# Editing a minibinder against Arabidopsis TPD1 protein homolog 1

The starting design is a 75-residue, three-helix minibinder directed at TPD1 protein homolog 1 from Arabidopsis thaliana. Every structure here, and every gain, loss or tie, is a computational estimate rather than a measurement.

Target: NDFEGSNDRRSIALKARSFVSINENRTALSRKLLLSPDIGDGTNRIGQDCSKDDIVLFQGSTNPLPSGVPSYTVEIFNSCVSDCNIAEIHVSCGWFSSVRLVNPRVFRRLDYDDCLVNDGQPLGPGQSLSFQYANSFSYPLSVASVSCF

Starting design: SEEEEELKEIERLMQRLMDEFQYAIENGSSEKVIKFLKNRVLRIANAVEKGMSYEQLIEMNKIFSKKLKKILKSQ

Folding the sequences together gives this model.
């Protein structure tokens, strides 16, 4: 039942997004009152807990291309909740290549084992981006360096 | 089928993540924790929709769990 399987994943994802929206709206005022502006301000120029470990990189296989070439989804997420924008994100990527075009503003190889995320532009707290690539094998991608702001 | 069993596992995982988010709201967790749990639900939901396997989703959740521990210690 291939059609049902694909729709089931979409249904699961839509349920989760709806659930978040409903619960977020119920507590929006309480959250606004709980925010503490300027706490810890000025004592940490790099930002508390800001490092390359705050960029979370996930990779997993997805449905292959119609040609049968394996396909992979990569998600890159800034796990900071506040107070850190992370730019100049470089990923260790070997000789990364893809038969499926990857938007070079999102992810591109600069040199051997050095790929640039988001064209060097910052990901703000909680922001993410994703792309898909295709190759006969997956690359062991890992965050190599970042610049915190 | 094997695909059907995987979908049931994925559904159970997503439900658990949604329940943890709701529990945090109901029990007055900090805004940082609630925002983090929200982002986890949304990011893993996106990965589900893009076809990531259950095993990969579990690894993704493991990384989020490590980050959550860090946030809890910093508060």
């Amino acid at each position: 039942n291939d059609f049902e399987g694909s729709n089931d994943r979409r249904s699961i994802a839509l349920k989760a997004r709806s659930f978040v929206s409903i619960n977020e709206n119920r507590t929006a005022l309480s959250r606004k009152l709980l925010l503490s502006p300027d706490i810890g301000d000025g004592t940490n120029r790099i930002g508390q807990d800001c490092s390359k470990d705050d960029i979370v990189l996930f990779q997993g296989s997805t449905n292959p291309l119609p040609s049968g070439v394996p396909s992979y989804t990569v998600e890159i997420f800034n796990s900071c909740v506040s107070d850190c924008n992370i730019a100049e994100i470089h990923v260790s990527c070997g000789w990364f290549s893809s038969v499926r075009l990857v938007n070079p503003r999102v992810f591109r190889r600069l040199d051997y084992d050095d790929c640039l995320v988001n064209d060097g532009q910052p990901l703000g707290p909680g922001q993410s981006l994703s792309f898909q690539y295709a190759n006969s094998f997956s690359y062991p991608l890992s965050v190599a360096s970042v610049s915190c702001f | 089928s094997e695909e059907e069993e995987e979908l049931k596992e994925i559904e159970r995982l997503m439900q658990r993540l949604m329940d943890e988010f709701q529990y945090a709201i109901e029990n007055g967790s900090s805004e940082k924790v609630i925002k983090f749990l929200k982002n986890r639900v949304l990011r893993i939901a996106n990965a589900v929709e893009k076809g990531m396997s259950y095993e990969q989703l579990i690894e993704m959740n493991k990384i989020f769990s490590k980050k959550l521990k860090k946030i809890l210690k910093s508060q």

Binder helix 1 and one side of helix 2 lie along a target helix, covering Ile12, Ala13, Ala16, Phe19 and Val20, with salt bridges to Arg9, Arg17 and Glu24. Another side of helix 2 joins helix 3 against the target's strands, around Val56, Phe58, Thr73, Glu75 and Phe77.

Each round edits the best design so far. Edits and numbered positions refer to the binder, while three-letter residue names refer to the target unless marked as the binder's.

## Round 1: Q22K

Binder Gln22, in helix 1, rests on Phe19. Lysine is predicted to be harmless but no help, and is not kept. It preserves that contact, probably through its hydrocarbon stem, while bringing a positive charge near Arg26.

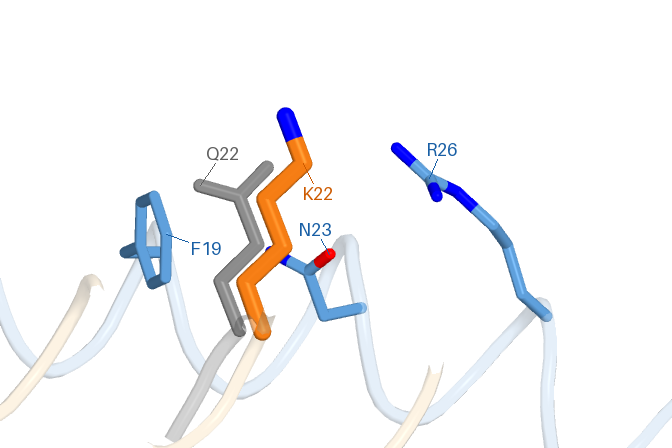
Q22K near Phe19, Asn23 and Arg26, with the old side chain gray, the new one orange and target residues blue. Each close-up shows one of several predicted models, with close polar atoms joined by dashes; the description keeps to bonds found in a majority of the models.

## Round 2: G51L

Binder Gly51, in the loop after helix 2, grazes Arg9, Ser61 and Thr62. The edit ranks slightly worse and is dropped. Leucine does pack against Arg9, so the small cost may come from a loop that prefers glycine's flexibility.

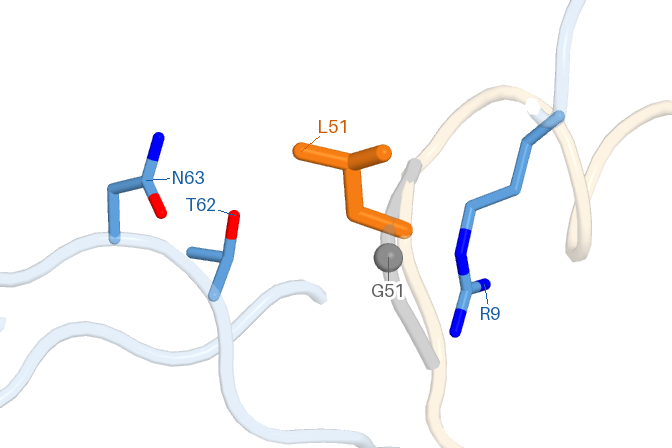
G51L beside target Arg9, Thr62 and Asn63.

## Round 3: E31P, R43A, I63V

In helix 2, binder Glu31 brushes Arg31, while binder Arg43 forms a salt bridge with Glu75, hydrogen-bonds to Ser128 and lies on Phe77. Binder Ile63, in helix 3, covers Val56 and Phe58.

The ranking hardly moves, and nothing is kept. Proline meets Arg31, valine retains isoleucine's partners, and alanine touches only Phe77. New links, including binder Lys35 to Asp83, may offset the lost arginine bonds.

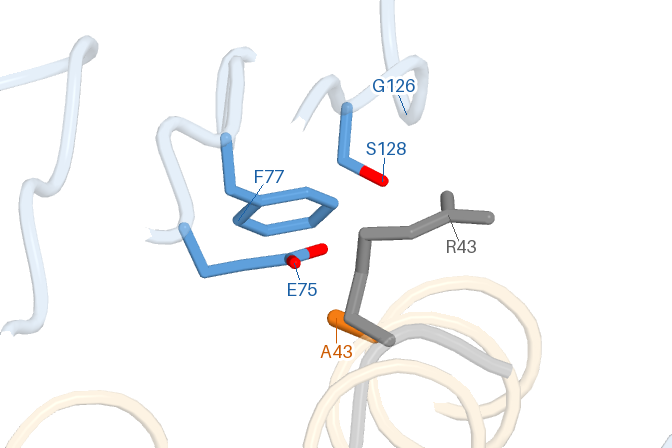
R43A with target Glu75, Phe77, Gly126 and Ser128.

## Round 4: R43H

Binder Arg43, the partner of Glu75, Phe77 and Ser128, now changes alone. The result is a tie, so arginine stays. Histidine contacts Phe77 and hydrogen-bonds to the Ser79 backbone as the pose shifts. The salt bridge therefore seems replaceable.

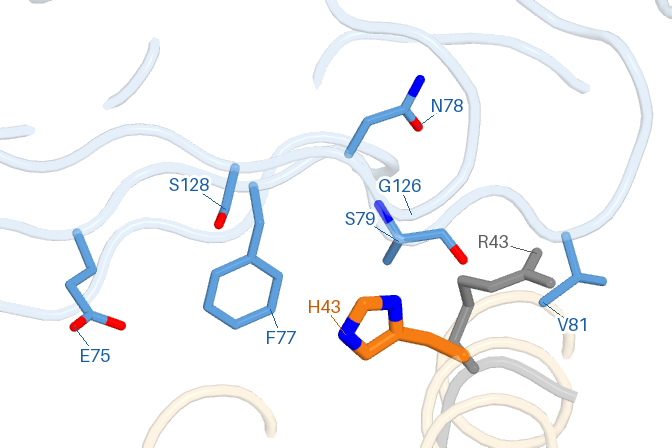
R43H near target Glu75, Phe77, Ser79 and Ser128.

## Round 5: K50L

At the end of helix 2, binder Lys50 leans on Thr73 and hydrogen-bonds to Ser130. The leucine version is predicted to bind better and becomes the best design so far. It keeps Thr73 and gives up the hydrogen bond. A nonpolar side chain probably sits more easily against this strand than a charge that must shed water.

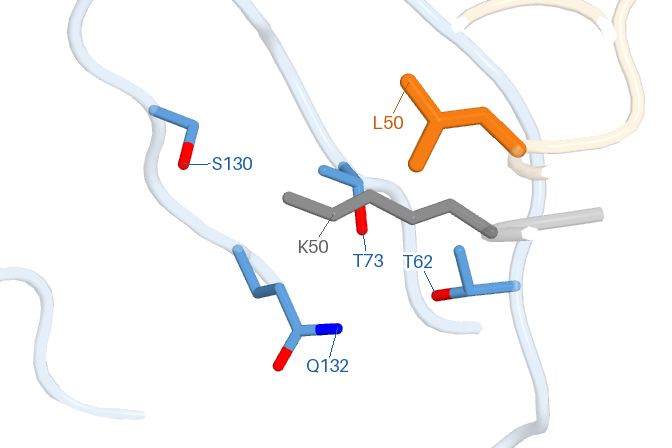
K50L among target Thr62, Thr73, Ser130 and Gln132.

## Round 6: N39Y

Binder Asn39, midway along helix 2, touches Phe77. With tyrosine the design ranks far better, and the edit is carried forward. The ring spreads over Phe77, Ser79, Val81 and Gly126, and the residue hydrogen-bonds to the backbones of Cys80 and Gly126. A large aromatic group likely fills a patch that asparagine is too short to cover.

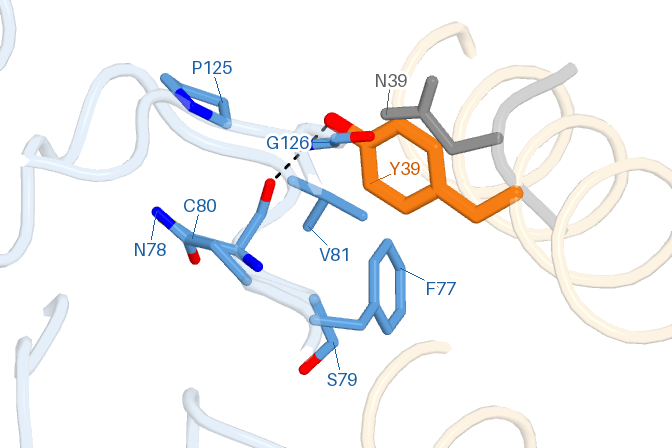
N39Y with target Phe77, Ser79, Cys80, Val81 and Gly126.

## Round 7: M18E, Q56L, F64Y

Binder Met18, in helix 1, lies across Lys15, Ala16 and Phe19. In helix 3, binder Gln56 meets Gly60, and binder Phe64 meets Phe58 and Phe77.

Together the edits are predicted to be neutral, and they are set aside. Glutamate loses Lys15 and leucine only skims Gly60, while tyrosine adds Val56. Small losses and gains may cancel.

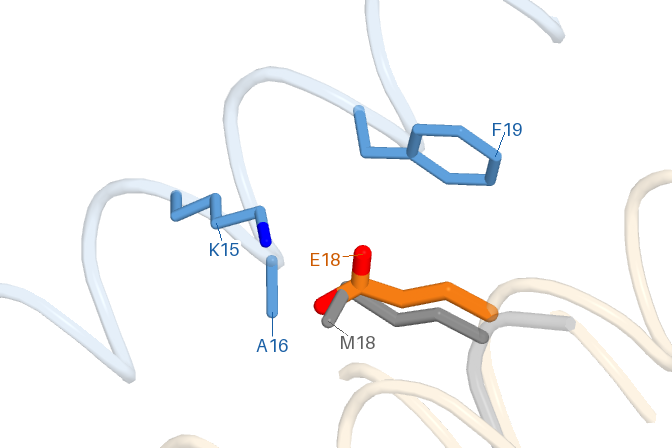
M18E facing target Lys15, Ala16 and Phe19.

## Round 8: L7Q, F36M, K67Y

Binder Leu7 in helix 1 touches Asp8, and binder Phe36 in helix 2 touches Val81. Binder Lys67 in helix 3 contacts Val56 and hydrogen-bonds to the Asp53 backbone.

This design ranks about level and is not adopted. Glutamine bonds to the Gly5 backbone and methionine reaches Phe77. The new tyrosine takes over the patch occupied by binder Tyr39, which loses Phe77. The binder seems to have repositioned, trading one ring for another at the same site.

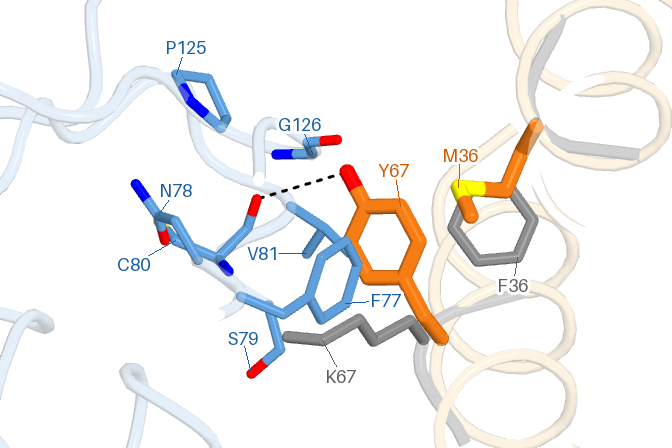
K67Y and F36M near target Phe77, Ser79, Val81 and Gly126, with the old binder laid onto the new pose.

## Round 9: Q15E, Y39L, I63V

Binder Gln15, in helix 1, hydrogen-bonds to Lys15. Binder Tyr39 fills the Phe77 patch, and binder Ile63 now only grazes Val56 and Phe58.

Predicted binding is worse, so the edits are discarded. Glutamate gains a salt bridge with Lys15 and valine meets Phe58, but leucine loses Phe77, Val81 and the backbone hydrogen bonds. Removing the ring is the likeliest cause, although it is not tested alone.

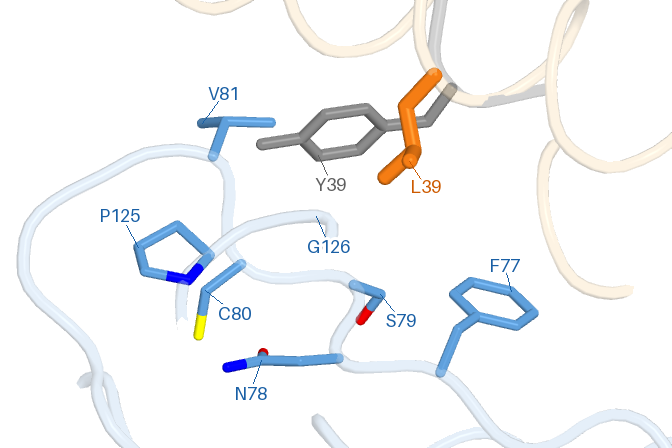
Y39L beside target Phe77, Ser79, Val81 and Gly126.

## Round 10: Y39W, R43Y, M52Q

Binder Tyr39 and Arg43 both touch Phe77, with the arginine also paired to Glu75. Binder Met52, in the loop, covers Phe58, Gln59, Gly60 and Thr73, and its backbone bonds to Arg9.

No clear change results, and none of the edits stays. Tryptophan covers the patch without tyrosine's hydrogen bonds, the new tyrosine bonds to Glu75 and reaches Phe58, and glutamine keeps only the backbone bond. Another large ring appears tolerable at position 39, at least in this company.

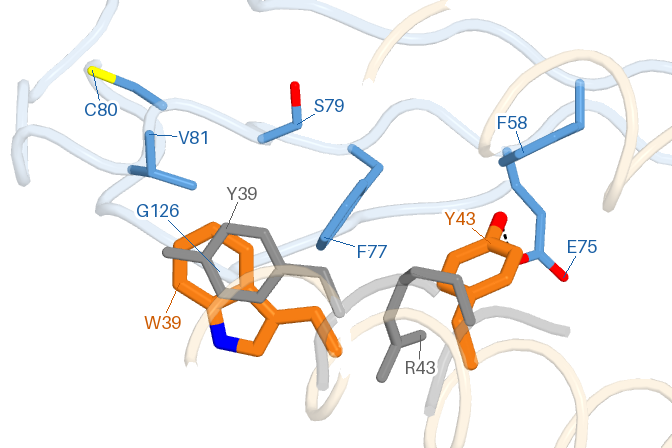
Y39W and R43Y with target Phe58, Glu75, Phe77 and Val81.

## Round 11: E31P

In the best design so far, binder Glu31 forms a salt bridge with Arg31. Proline is predicted to be harmless, with no gain to keep. It makes no lasting target contact, which suggests that this peripheral bridge contributes little.

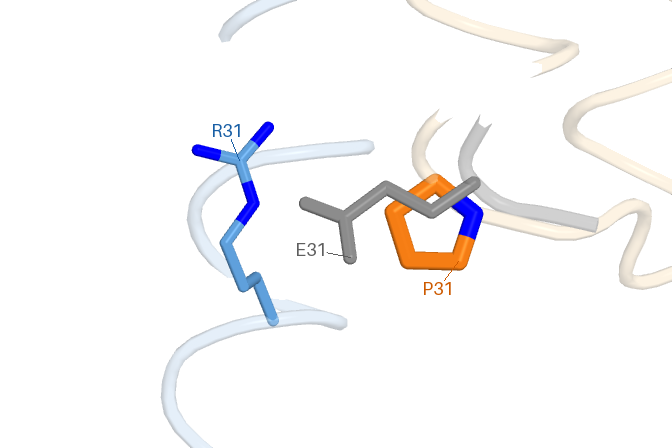
E31P near target Arg31.

## Round 12: E6Y

Binder Glu6, early in helix 1, pairs with Arg9. The two versions rank alike, and glutamate remains. Tyrosine merely brushes Arg9, so this salt bridge may also be worth little, perhaps because water competes for the charges.

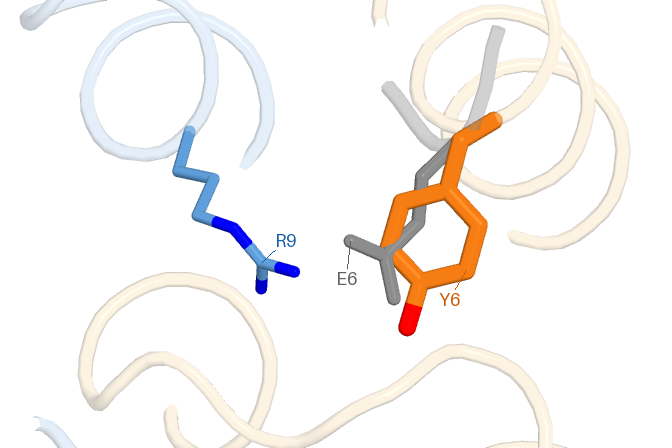
E6Y next to target Arg9.

## Round 13: L7Y, Q22V, M52Q

Binder Leu7 touches Asp8, binder Gln22 touches Phe19, and binder Met52 lies on the strands around Gly60.

The predicted effect is neutral, and the set is left behind. Tyrosine reaches Ser6, Asn7 and Ile12, and valine adds Asn23, while glutamine's packing shrinks to Gly60. Gains along the target helix may balance losses on the strands.

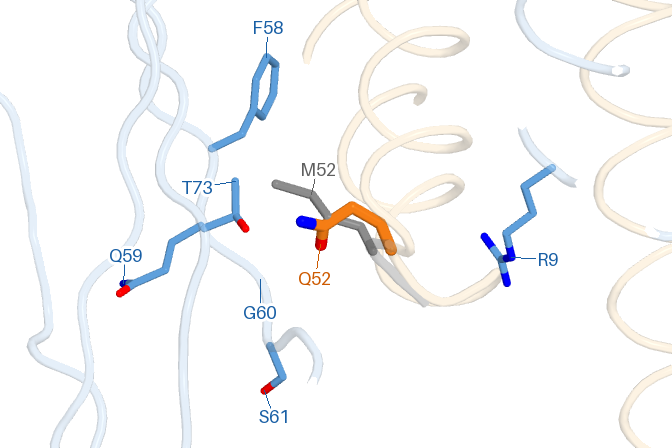
M52Q among target Arg9, Phe58, Gln59, Gly60 and Thr73.

## Round 14: Q22K, E31P, M52F

Binder Gln22 rests on Phe19, binder Glu31 pairs with Arg31, and binder Met52 spans Phe58 to Gly60 and Thr73.

The combination ranks slightly better, and all three edits are carried forward. Lysine contacts Phe19 and Asn23 despite nearby Arg26, and proline meets Leu33. Phenylalanine covers Gln59, Gly60 and Thr73 and keeps the backbone bond to Arg9. Since Q22K and E31P are each neutral alone, a flat ring over the glycine is a plausible source of the small gain, though the edits may act together.

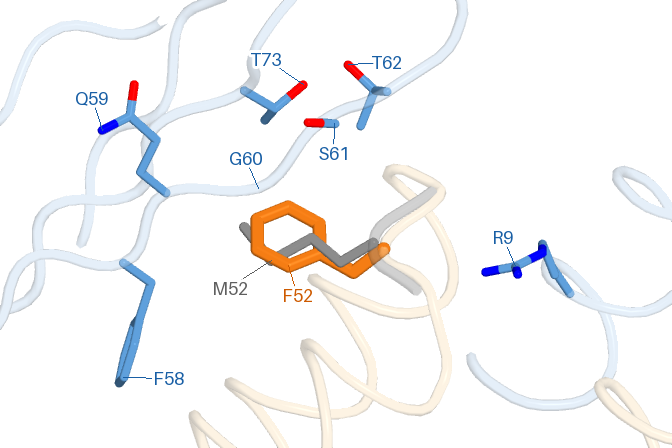
M52F with target Arg9, Gln59, Gly60 and Thr73.

## Round 15: I34S, Y39L, E49Y

All three sites lie in helix 2. Binder Ile34 has no consistent target partner, binder Tyr39 occupies the Phe77 patch, and binder Glu49 touches Arg10 and Ala13 while pairing with Arg17.

The set is predicted to be harmful and is rejected. Serine finds no partner either, leucine loses Val81 and the backbone bonds, and the new tyrosine retains only Arg10. Y39L again accompanies a decline, but the lost salt bridge or poorer packing within the binder could contribute.

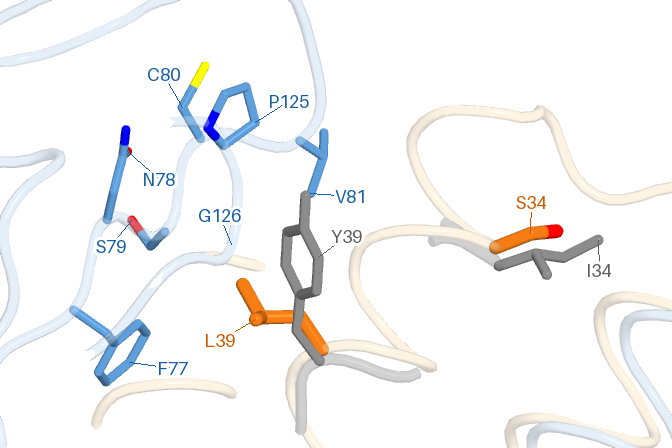
Y39L and I34S, with target Phe77, Ser79, Val81 and Gly126.

## Round 16: E3K, R43A, Q56N

Binder Glu3, at the start of helix 1, skims Glu4 and Gly5. Binder Arg43 engages Glu75, Phe77 and Ser128, and binder Gln56 touches Gly60.

This version is predicted to bind better and becomes the best design so far. The new lysine and asparagine make only glancing contact, and alanine keeps Phe77. Binder Lys35 gains Asp83, binder Leu42 gains Phe77 and binder Asn46 bonds to Arg17, although binder Tyr39 loses its hydrogen bonds. Alanine may let helix 2 settle differently, but R43A is also part of the tie in round 3, so the credit stays with the set.

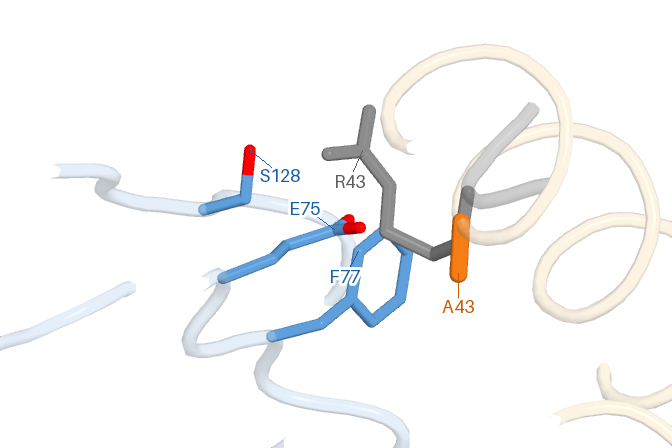
R43A facing target Glu75, Phe77 and Ser128.

## Round 17: K35S, Y39F, L50A

Along helix 2, binder Lys35 contacts Val81 and Asp83, binder Tyr39 covers its patch, and binder Leu50 lies on Thr73 and Ser130.

The design ranks worse and is dropped. Serine loses both of lysine's partners, phenylalanine trades Ser79 for Pro125, and alanine loses Ser130. Each side chain is smaller, so reduced coverage is a reasonable explanation, though no single edit can be blamed.

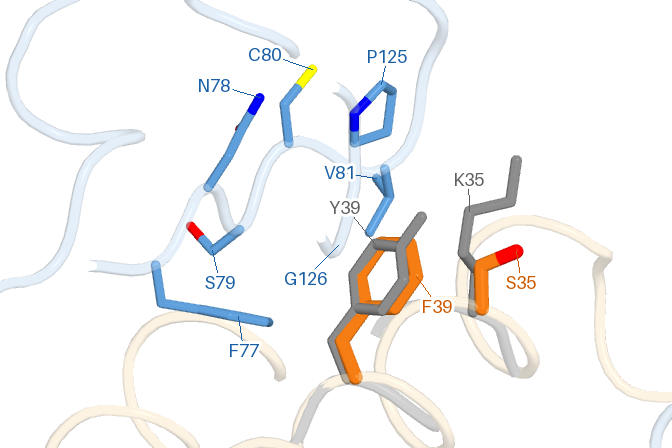
Y39F and K35S near target Phe77, Ser79, Val81 and Pro125.

## Round 18: N46D

Binder Asn46, in helix 2, hydrogen-bonds to Arg17, Glu75 and Ser128. Aspartate makes little predicted difference and is not kept. It retains Ser128 and forms a salt bridge with Arg17, but repulsion from Glu75 probably cancels the benefit.

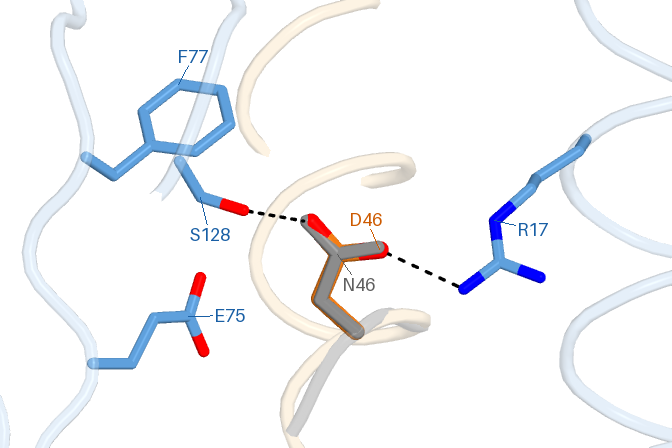
N46D among target Arg17, Glu75, Phe77 and Ser128.

## Round 19: L50K

Binder Leu50, resting on Thr73 and Ser130, returns to lysine. The reversal is predicted to bind worse, so leucine stays. Lysine recovers the Ser130 hydrogen bond but loses the packing, and binder Asn46 loses its bond to Glu75. As in round 5, nonpolar contact seems more valuable here.

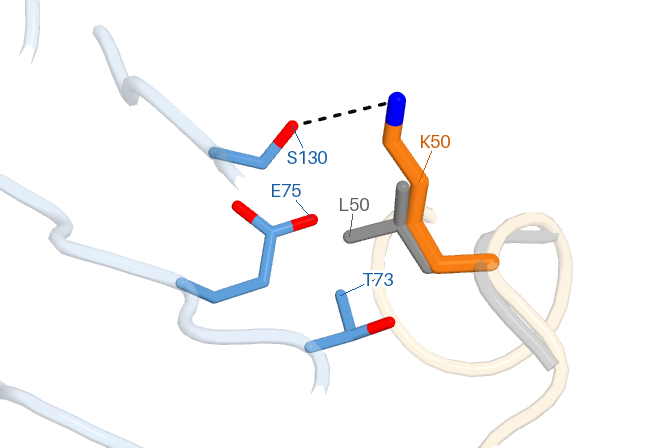
L50K beside target Thr73, Glu75 and Ser130.

## The final design and what the target favors

The best design overall comes from round 16 and carries E3K, Q22K, E31P, N39Y, R43A, K50L, M52F and Q56N. It ranks far better than the start, and its interface is predicted with confidence.

Final design: SEKEEELKEIERLMQRLMDEFKYAIENGSSPKVIKFLKYRVLAIANAVELGFSYENLIEMNKIFSKKLKKILKSQ

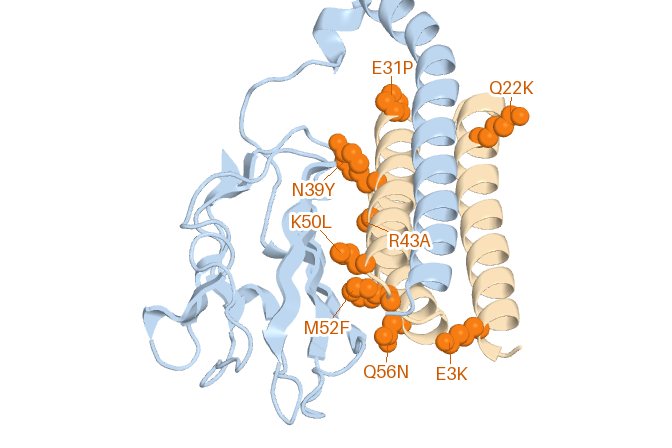
The final complex, with the target pale blue, the binder pale orange and side chains that differ from the start as orange spheres.

The predictions favor a binder that grips both the target's helix and its strands. Binder Met14, Met18, Phe21, Val41, Leu42 and Val48 give the helix a nonpolar partner, while binder Met60, Ile63 and Phe64 cover Val56 and Phe58. Most of these are supported by modelled contacts rather than isolated edits.

The clearest preferences are a large aromatic at position 39, with tyrosine best supported, and leucine over lysine at position 50. Phenylalanine at 52 and alanine at 43 fit well, but improve the ranking only within combinations. Position 46, between opposite target charges, accepts asparagine or aspartate.

The predictions argue against shrinking position 39, restoring lysine at 50 and, more mildly, putting leucine in place of binder Gly51. They give little reason to protect the salt bridges at positions 6, 31 or 43, and generally favor well-fitted packing over extra charge pairs.